Q: What is the target, and where does the antibody meet it?

A: It is the thiamine biosynthesis protein ThiS from Gammaproteobacteria. The site is mostly loops, with some helix and strand residues. All structures and binding outcomes here are computed, not measured.

Q: The target sequence is: MKLIINSQEFETPTAQLAATLQAFGATPPFAVAVNGDFVAQQDYESTELNPGDCIDIVSPIYGG

The starting antibody Fv, numbered sequentially along each chain, is: VH: QVQLVQSGAEVKKPGSSVKVSCKASGYTFKNDFIEWVRQAPGQGLEWMGIILPKYNVADYNQRFKGRVTITADESTSTAYMELSSLRSEDTAVYYCARYARYGGELEILWGQGTLVTVSS VL: DIVMTQTPLSLSVTPGQPASISCRSSQSLLWAKGKNILHWYLQKPGQSPQLLIYEASNRASGVPDRFSGSGSGTDFTLKISRVEAEDVGVYYCMQNLGVPYTFGQGTKLEIK

Folding the sequences together gives this model.
């Protein structure tokens, strides 16, 4: 299925948020919003995605 | 310079609650994760939870779920940890810590710790 | 929960001699791009913990190069090439890959 992650198209074979985050590879810790709604880390494995979902991964990194 | 300054030591009775504050200074409170860790006397470190203050998104150690609440006030650059239904085994030093990543380097800054003593 | 097991739980070292501390996790800490989400802290007597090594092998800013970390997956090692008096304290490994984040039990390092 196709998703939008941090404003970029991303293909994943799974509907699971947890597996998608691992495939995307942002370095923990991070916060995640799905269609503008934040998901707690304990809920990643129970969160299902739909085609076209917008995912924002917030991992604060100051420039360098 | 960046500091985390915690509230002072507290003595509490069993069954009461405590709220420990962690004030960031010398730096913008935005976007940095704040975690809470405790240490009972002579014991190791135990993670309690983490918050991203900008969005008020928190995660907890399930061992404490139902008794711990972690919040943040961006306007005062202060994070809070409240532990309810206190027991003698909750006697510990409570630390806050800030995660910051600069380029690829991780920096973790710890508060000075807050001793909470629970005794009857 | 990911269980972190440290060995030994204490050690006494003559100044100038090497020291080695092991940390084993109950689940792999290997993440994307070859990163291991495993960190080492030192808590000196009477102080807050301080970061020594992050992501298994990277020294934190200001940490002397006599400290090194290695390992991957479930087995990790912290080495001190030559122990100095200032290295006294309790060493903790810690993972923040999975909630709850967990620490090892700690390894107390003393000078003989």
């Amino acid at each position: 299925m196709k998703l939008i992650i941090n404003s970029q198209e991303f293909e994943t074979p799974t509907a699971q948020l947890a597996a998608t985050l691992q495939a995307f590879g942002a370095t923990p810790p991070f916060a995640v919003a799905v269609n503008g709604d934040f998901v707690a880390q304990q809920d990643y494995e129970s969160t299902e995605l739909n085609p076209g979902d917008c995912i924002d991964i917030v991992s604060p990194i100051y420039g360098g | 310079q960046v500091q985390l300054v915690q509230s002072g030591a507290e003595v509490k009775k069993p069954g009461s609650s405590v709220k420990v504050s962690c004030k960031a200074s010398g730096y913008t409170f935005k976007n940095d994760f704040i975690e809470w860790v405790r240490q009972a006397p002579g014991q190791g470190l135990e993670w309690m939870g983490i918050i991203l203050p900008k969005y008020n998104v928190a995660d907890y150690n399930q061992r404490f779920k139902g008794r711990v609440t972690i919040t943040a006030d961006e306007s005062t650059s202060t994070a809070y940890m409240e532990l309810s239904s206190l027991r003698s085994e909750d006697t510990a030093v409570y630390y806050c810590a800030r995660y910051a990543r600069y380029g690829g380097e991780l920096e973790i800054l710890w508060g000075q710790g807050t001793l909470v003593t629970v005794s009857s | 929960d990911i269980v972190m097991t440290q060995t030994p739980l204490s050690l006494s070292v003559t100044p100038g001699q090497p020291a080695s501390i092991s940390c084993r996790s109950s689940q792999s800490l290997l993440w994307a791009k070859g990163k291991n989400i495993l960190h080492w802290y030192l808590q000196k007597p009477g102080q807050s913990p301080q970061l020594l090594i992050y992501e298994a092998s990277n020294r934190a800013s200001g940490v002397p190069d006599r400290f090194s970390g290695s390992g991957s997956g479930t087995d990790f090692t912290l080495k001190i090439s030559r122990v100095e008096a200032e290295d006294v304290g309790v060493y903790y490994c810690m993972q923040n890959l999975g909630v709850p984040y967990t620490f090892g039990q700690g390894t107390k390092l003393e000078i003989k």

What happens in the first trial, with heavy G103Y and light W31N?

A: The pair is predicted to bind far worse, so the start remains the working design. Light Trp31 had rested against target Leu21, Gln22, Pro28 and Phe30 and hydrogen-bonded to the Ala26 backbone, while heavy Gly103 only grazed target Ile61 and Tyr62. The variant cannot be placed reliably. Losing the broad indole ring or crowding the glycine's spot could each be responsible.

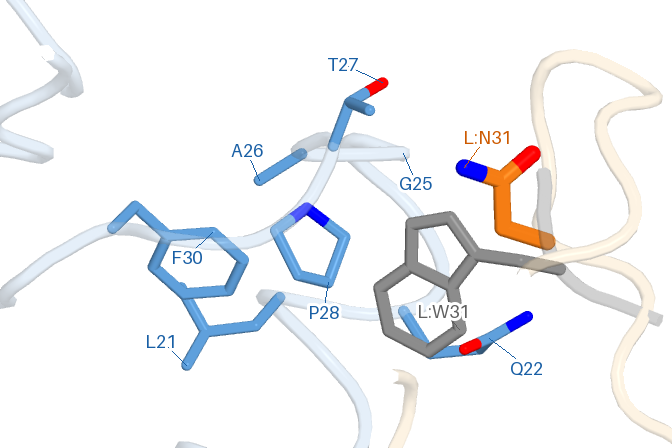
Light W31N near target Leu21, Gln22, Ala26, Pro28 and Phe30, with the old side chain gray, the new one orange and target residues blue. In every panel, a dashed line is a polar contact in that particular model; the text counts only contacts that most of the models share.

Q: What about heavy V57F with light I37M and G98L?

A: This version is more likely to bind, by the model, and becomes the working design. Heavy Val57 met only target Phe38, whereas phenylalanine also reaches Ala31 and Val39. Light Met37 adds target Thr27 to the existing Pro28 contact, and light Leu98 brushes target Gln41. Elsewhere, hydrogen bonds to Gln41 rearrange, and the heavy Asp32 backbone gains one to target Tyr62. Fuller nonpolar packing may explain the gain, though no edit is isolated.

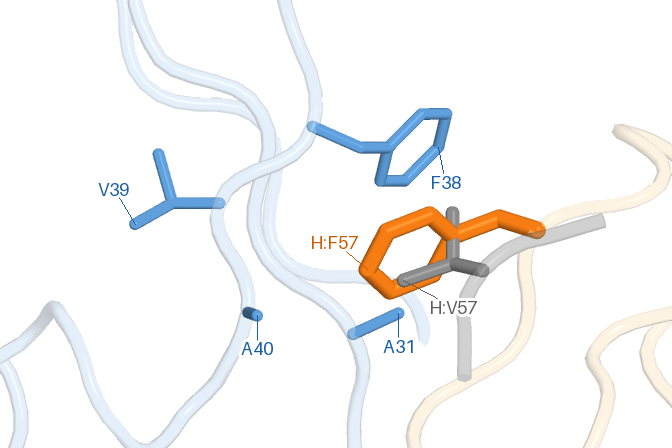
Heavy V57F beside target Ala31, Phe38, Val39 and Ala40.

Q: And heavy F57V together with heavy I108V?

A: Predicted binding is far worse, and neither edit is kept. Heavy Val57 retains target Phe38 but gives up Ala31 and Val39, and the heavy Asp32 backbone bond to target Tyr62 disappears. Heavy position 108 has no lasting target contact either way, making the lost ring the likelier cause.

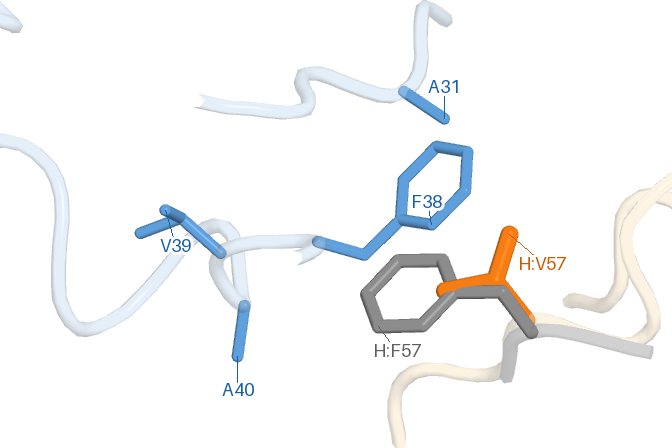
Heavy F57V beside target Ala31, Phe38, Val39 and Ala40.

Q: How does heavy Y55A fare?

A: It is predicted to bind about as well, and the working design keeps tyrosine. That ring touches target Phe38 and Val58, while alanine reaches only Phe38, so the extra contact seems to matter little.

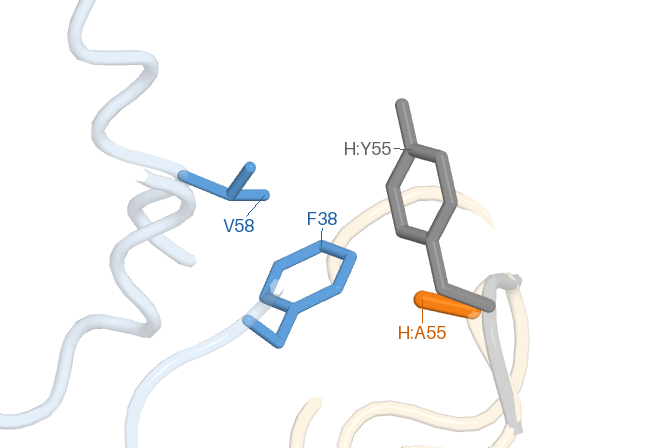
Heavy Y55A with target Phe38 and Val58.

Q: What comes of heavy F57I plus light N96Y?

A: The model makes this design far less likely to bind, and it is dropped. Heavy Phe57 had covered target Ala31, Phe38 and Val39, and light Asn96 had skimmed target Pro28 and Pro29. No dependable pose emerges, so lost aromatic packing and crowding at the prolines are only possibilities.

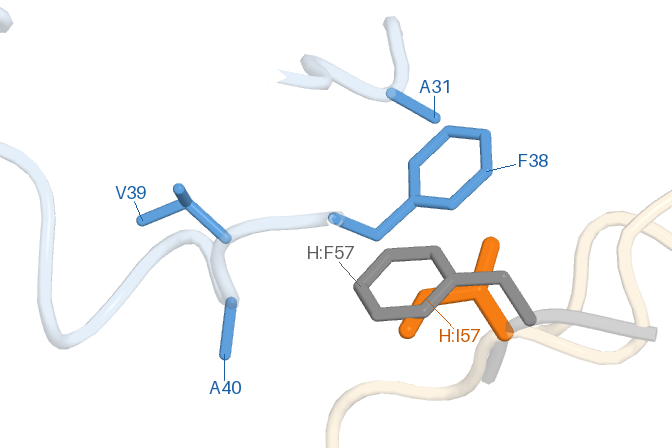
Heavy F57I near target Ala31, Phe38, Val39 and Ala40.

Q: What do heavy K30D and P53A do?

A: Together they are predicted to bind better, and both join the working design. The contacts do not explain why. Heavy Lys30 lay against target Tyr62, which aspartate hardly reaches, and heavy position 53 makes no consistent target contact before or after.

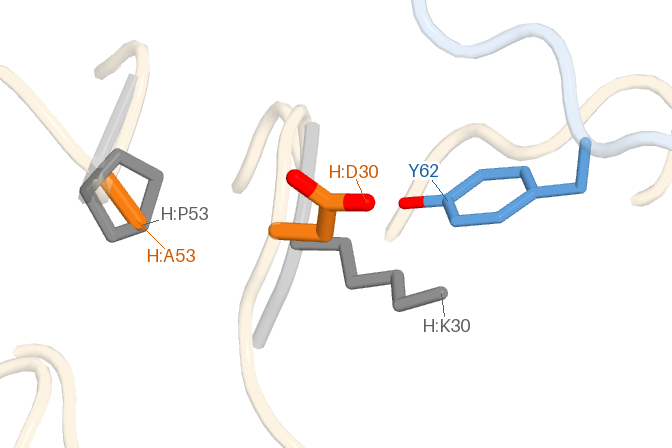
Heavy K30D and P53A with target Tyr62.

Q: And heavy D32M alone?

A: Binding becomes more likely, by the model, so methionine is carried forward. The aspartate side chain's hydrogen bond to target Tyr62 goes, but the backbone bond stays. Heavy Thr28 now touches that tyrosine, the heavy Asp30 backbone bonds to it, and heavy Asn31 bonds to the target Ser59 backbone. Replacing the charged residue may let the whole loop settle more closely.

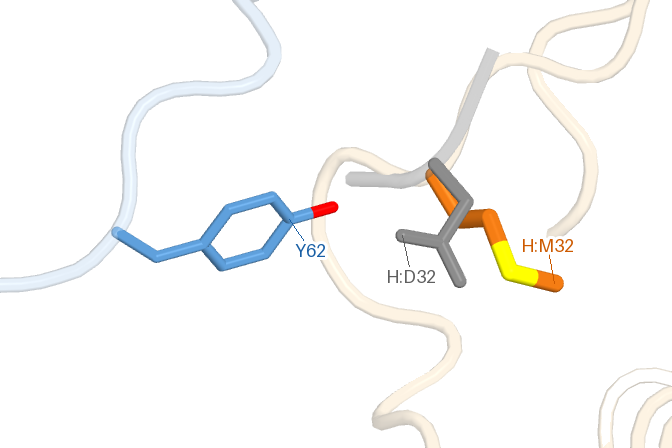
Heavy D32M beside target Tyr62.

Q: What follows from heavy N31H and F33Y?

A: The result is predicted to bind far worse and is set aside. Heavy His31 keeps its backbone bond to target Tyr62 but loses asparagine's packing against Val58, Ser59 and Tyr62, and the bond to Ser59. Heavy Tyr33 preserves the ring's contacts and adds hydrogen bonds to the target Ala31 and Val58 backbones. Either these fail to offset the loss of asparagine, or burying the hydroxyl may carry its own cost.

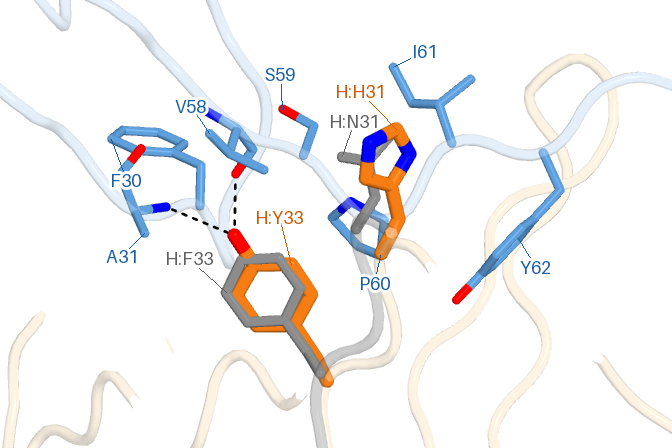
Heavy N31H and F33Y among target Phe30, Ala31, Val58, Ser59, Pro60 and Tyr62.

Q: How about light N96W?

A: It is far less likely to bind, by the model, so asparagine stays. Tryptophan lies against target Pro28 and Pro29, which asparagine only skimmed, but heavy Thr28, Asn31 and Met32 each lose an interaction with target Tyr62. Bulk here may shift the target away from the first heavy loop, which would also fit the earlier trial containing light N96Y.

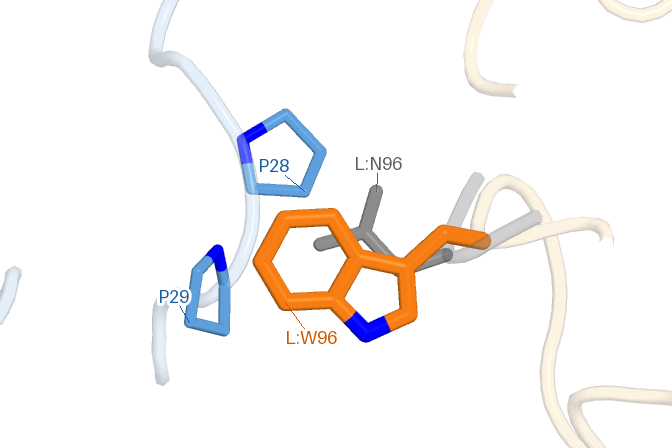
Light N96W beside target Pro28 and Pro29.

Q: What happens with light K35Y and M37L?

A: This pair is predicted to bind much worse, leaving the working design unchanged. Light Lys35 hydrogen-bonded to target Thr27, which tyrosine scarcely meets. Light Leu37 keeps target Pro28 but loses methionine's contact with Thr27. Long, flexible side chains may reach this threonine best, though the two effects cannot be separated.

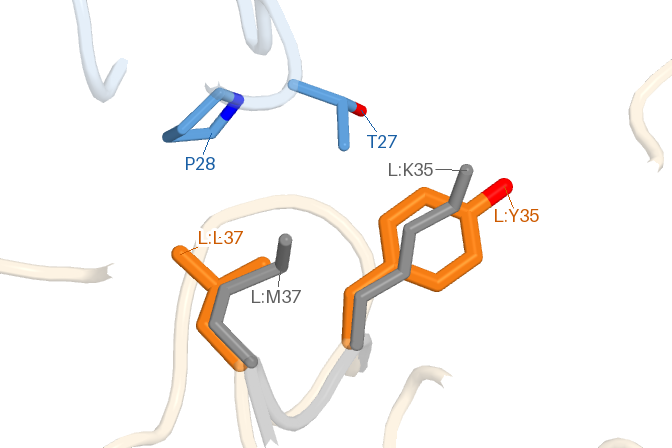
Light K35Y and M37L with target Thr27 and Pro28.

Q: And heavy I108V by itself?

A: Predicted binding is essentially unchanged, and isoleucine stays. Neither side chain holds a contact with the target. This points further to heavy F57V as the cause of the earlier paired loss, although the working design has changed since then.

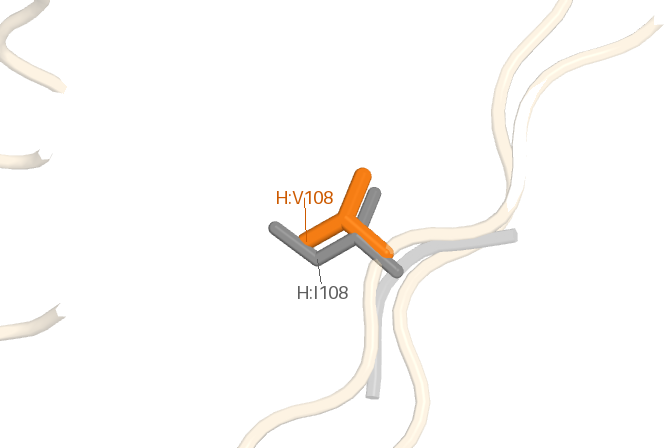
Heavy I108V, with no target residue close enough to draw.

Q: What does light L98S do?

A: The design is about equally likely to bind, by the model, and the edit is not adopted. Leucine only brushed target Gln41, and serine makes no stable contact, suggesting that this side chain contributes little.

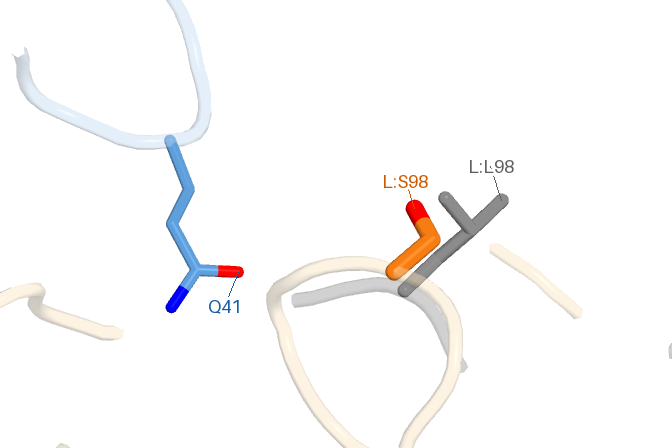
Light L98S near target Gln41.

Q: What about heavy D30N, F33N and Y99N together?

A: They are predicted to bind far worse, and none is kept. Heavy Phe33 had sat against target Phe30, Ala31, Val58, Ser59 and Pro60, heavy Tyr99 against target Pro29 and Pro60, and the heavy Asp30 backbone had bonded to target Tyr62. The variant's pose is uncertain. Small, polar asparagines probably cannot replace the rings on this largely nonpolar patch, but no single edit can be blamed.

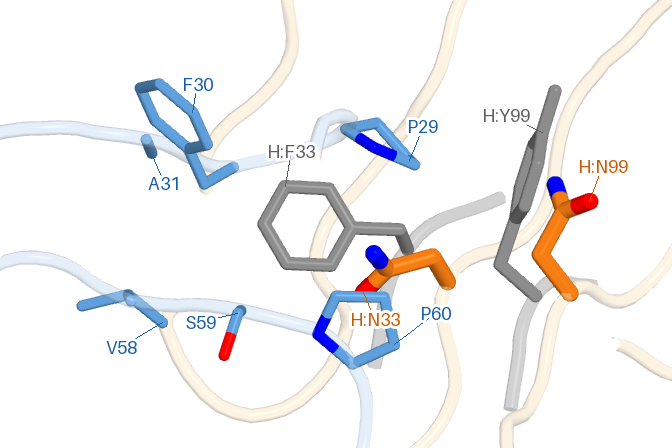
Heavy F33N and Y99N among target Pro29, Phe30, Ala31, Val58, Ser59 and Pro60.

Q: How does heavy R101I turn out?

A: It is less likely to bind, by the model, so arginine remains. Heavy Arg101 touched target Ile61 and formed backbone-to-backbone hydrogen bonds with Pro60 and Tyr62. Isoleucine touches Pro60 and Ile61 without those bonds, and heavy Thr28, Asp30 and Asn31 lose interactions with target Tyr62. The side chain seems to influence how the backbones line up.

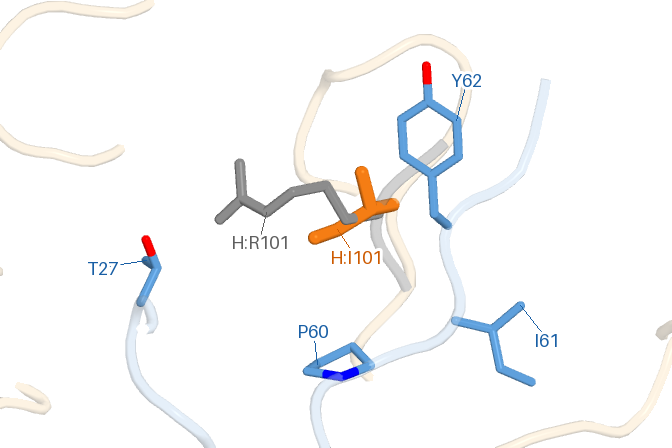
Heavy R101I with target Thr27, Pro60, Ile61 and Tyr62.

Q: And heavy R101L?

A: Leucine is also predicted to bind worse and is not kept. It merely grazes target Pro60, and the same backbone bonds and Tyr62 interactions vanish. Since leucine lacks isoleucine's branch next to the backbone, losing arginine's length or charge is the more plausible shared cause.

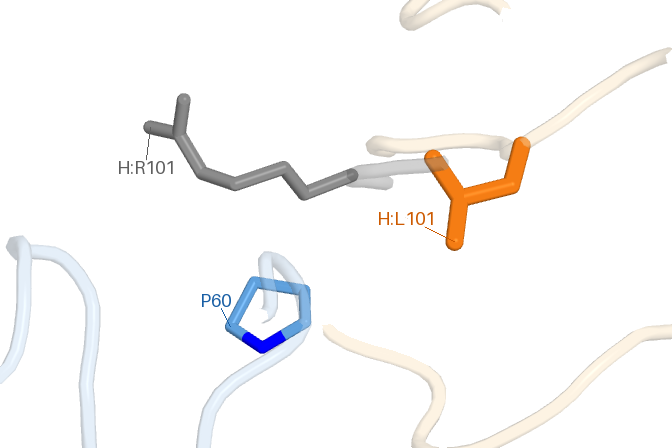
Heavy R101L near target Pro60, with the old binder laid onto the new pose.

Q: Which design is best overall?

A: It carries heavy K30D, D32M, P53A and V57F with light I37M and G98L. It is predicted to bind far better than the start, with a confidently modelled interface.

Its sequence is: VH: QVQLVQSGAEVKKPGSSVKVSCKASGYTFDNMFIEWVRQAPGQGLEWMGIILAKYNFADYNQRFKGRVTITADESTSTAYMELSSLRSEDTAVYYCARYARYGGELEILWGQGTLVTVSS VL: DIVMTQTPLSLSVTPGQPASISCRSSQSLLWAKGKNMLHWYLQKPGQSPQLLIYEASNRASGVPDRFSGSGSGTDFTLKISRVEAEDVGVYYCMQNLLVPYTFGQGTKLEIK

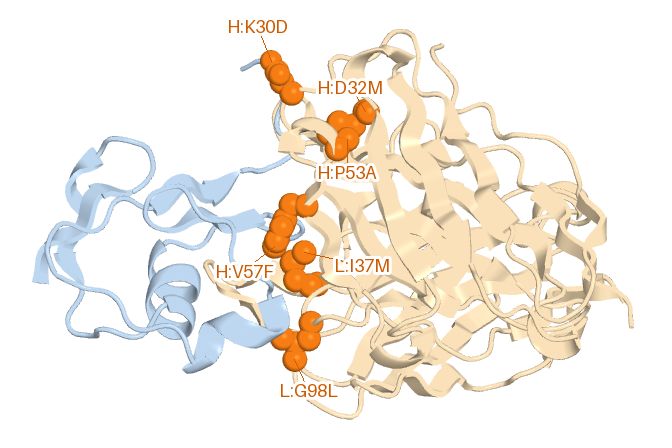
The whole final complex, with the target pale blue, the binder pale orange and side chains that differ from the start as orange spheres.

Q: So what does this target want from a binder?

A: The predictions favor aromatic rings over its nonpolar patches: heavy Phe33 and Tyr99 around target Pro29, Phe30 and Pro60, heavy Phe57 at target Phe38, and light Trp31 by target Leu21 and Pro28. They also favor long, flexible light Lys35 and Met37 at target Thr27. All of that evidence comes from combined edits.

Single edits point to a hydrogen-bond network around target Tyr62, supported by methionine over aspartate at heavy 32 and arginine at heavy 101, with heavy Asn31 taking part. Heavy 55, heavy 108 and light 98 tolerate the smaller residues tried. The predictions disfavor bulky rings at light 96, isoleucine or leucine at heavy 101, shrinking the central aromatics, and gaining local contacts at the expense of those around target Tyr62.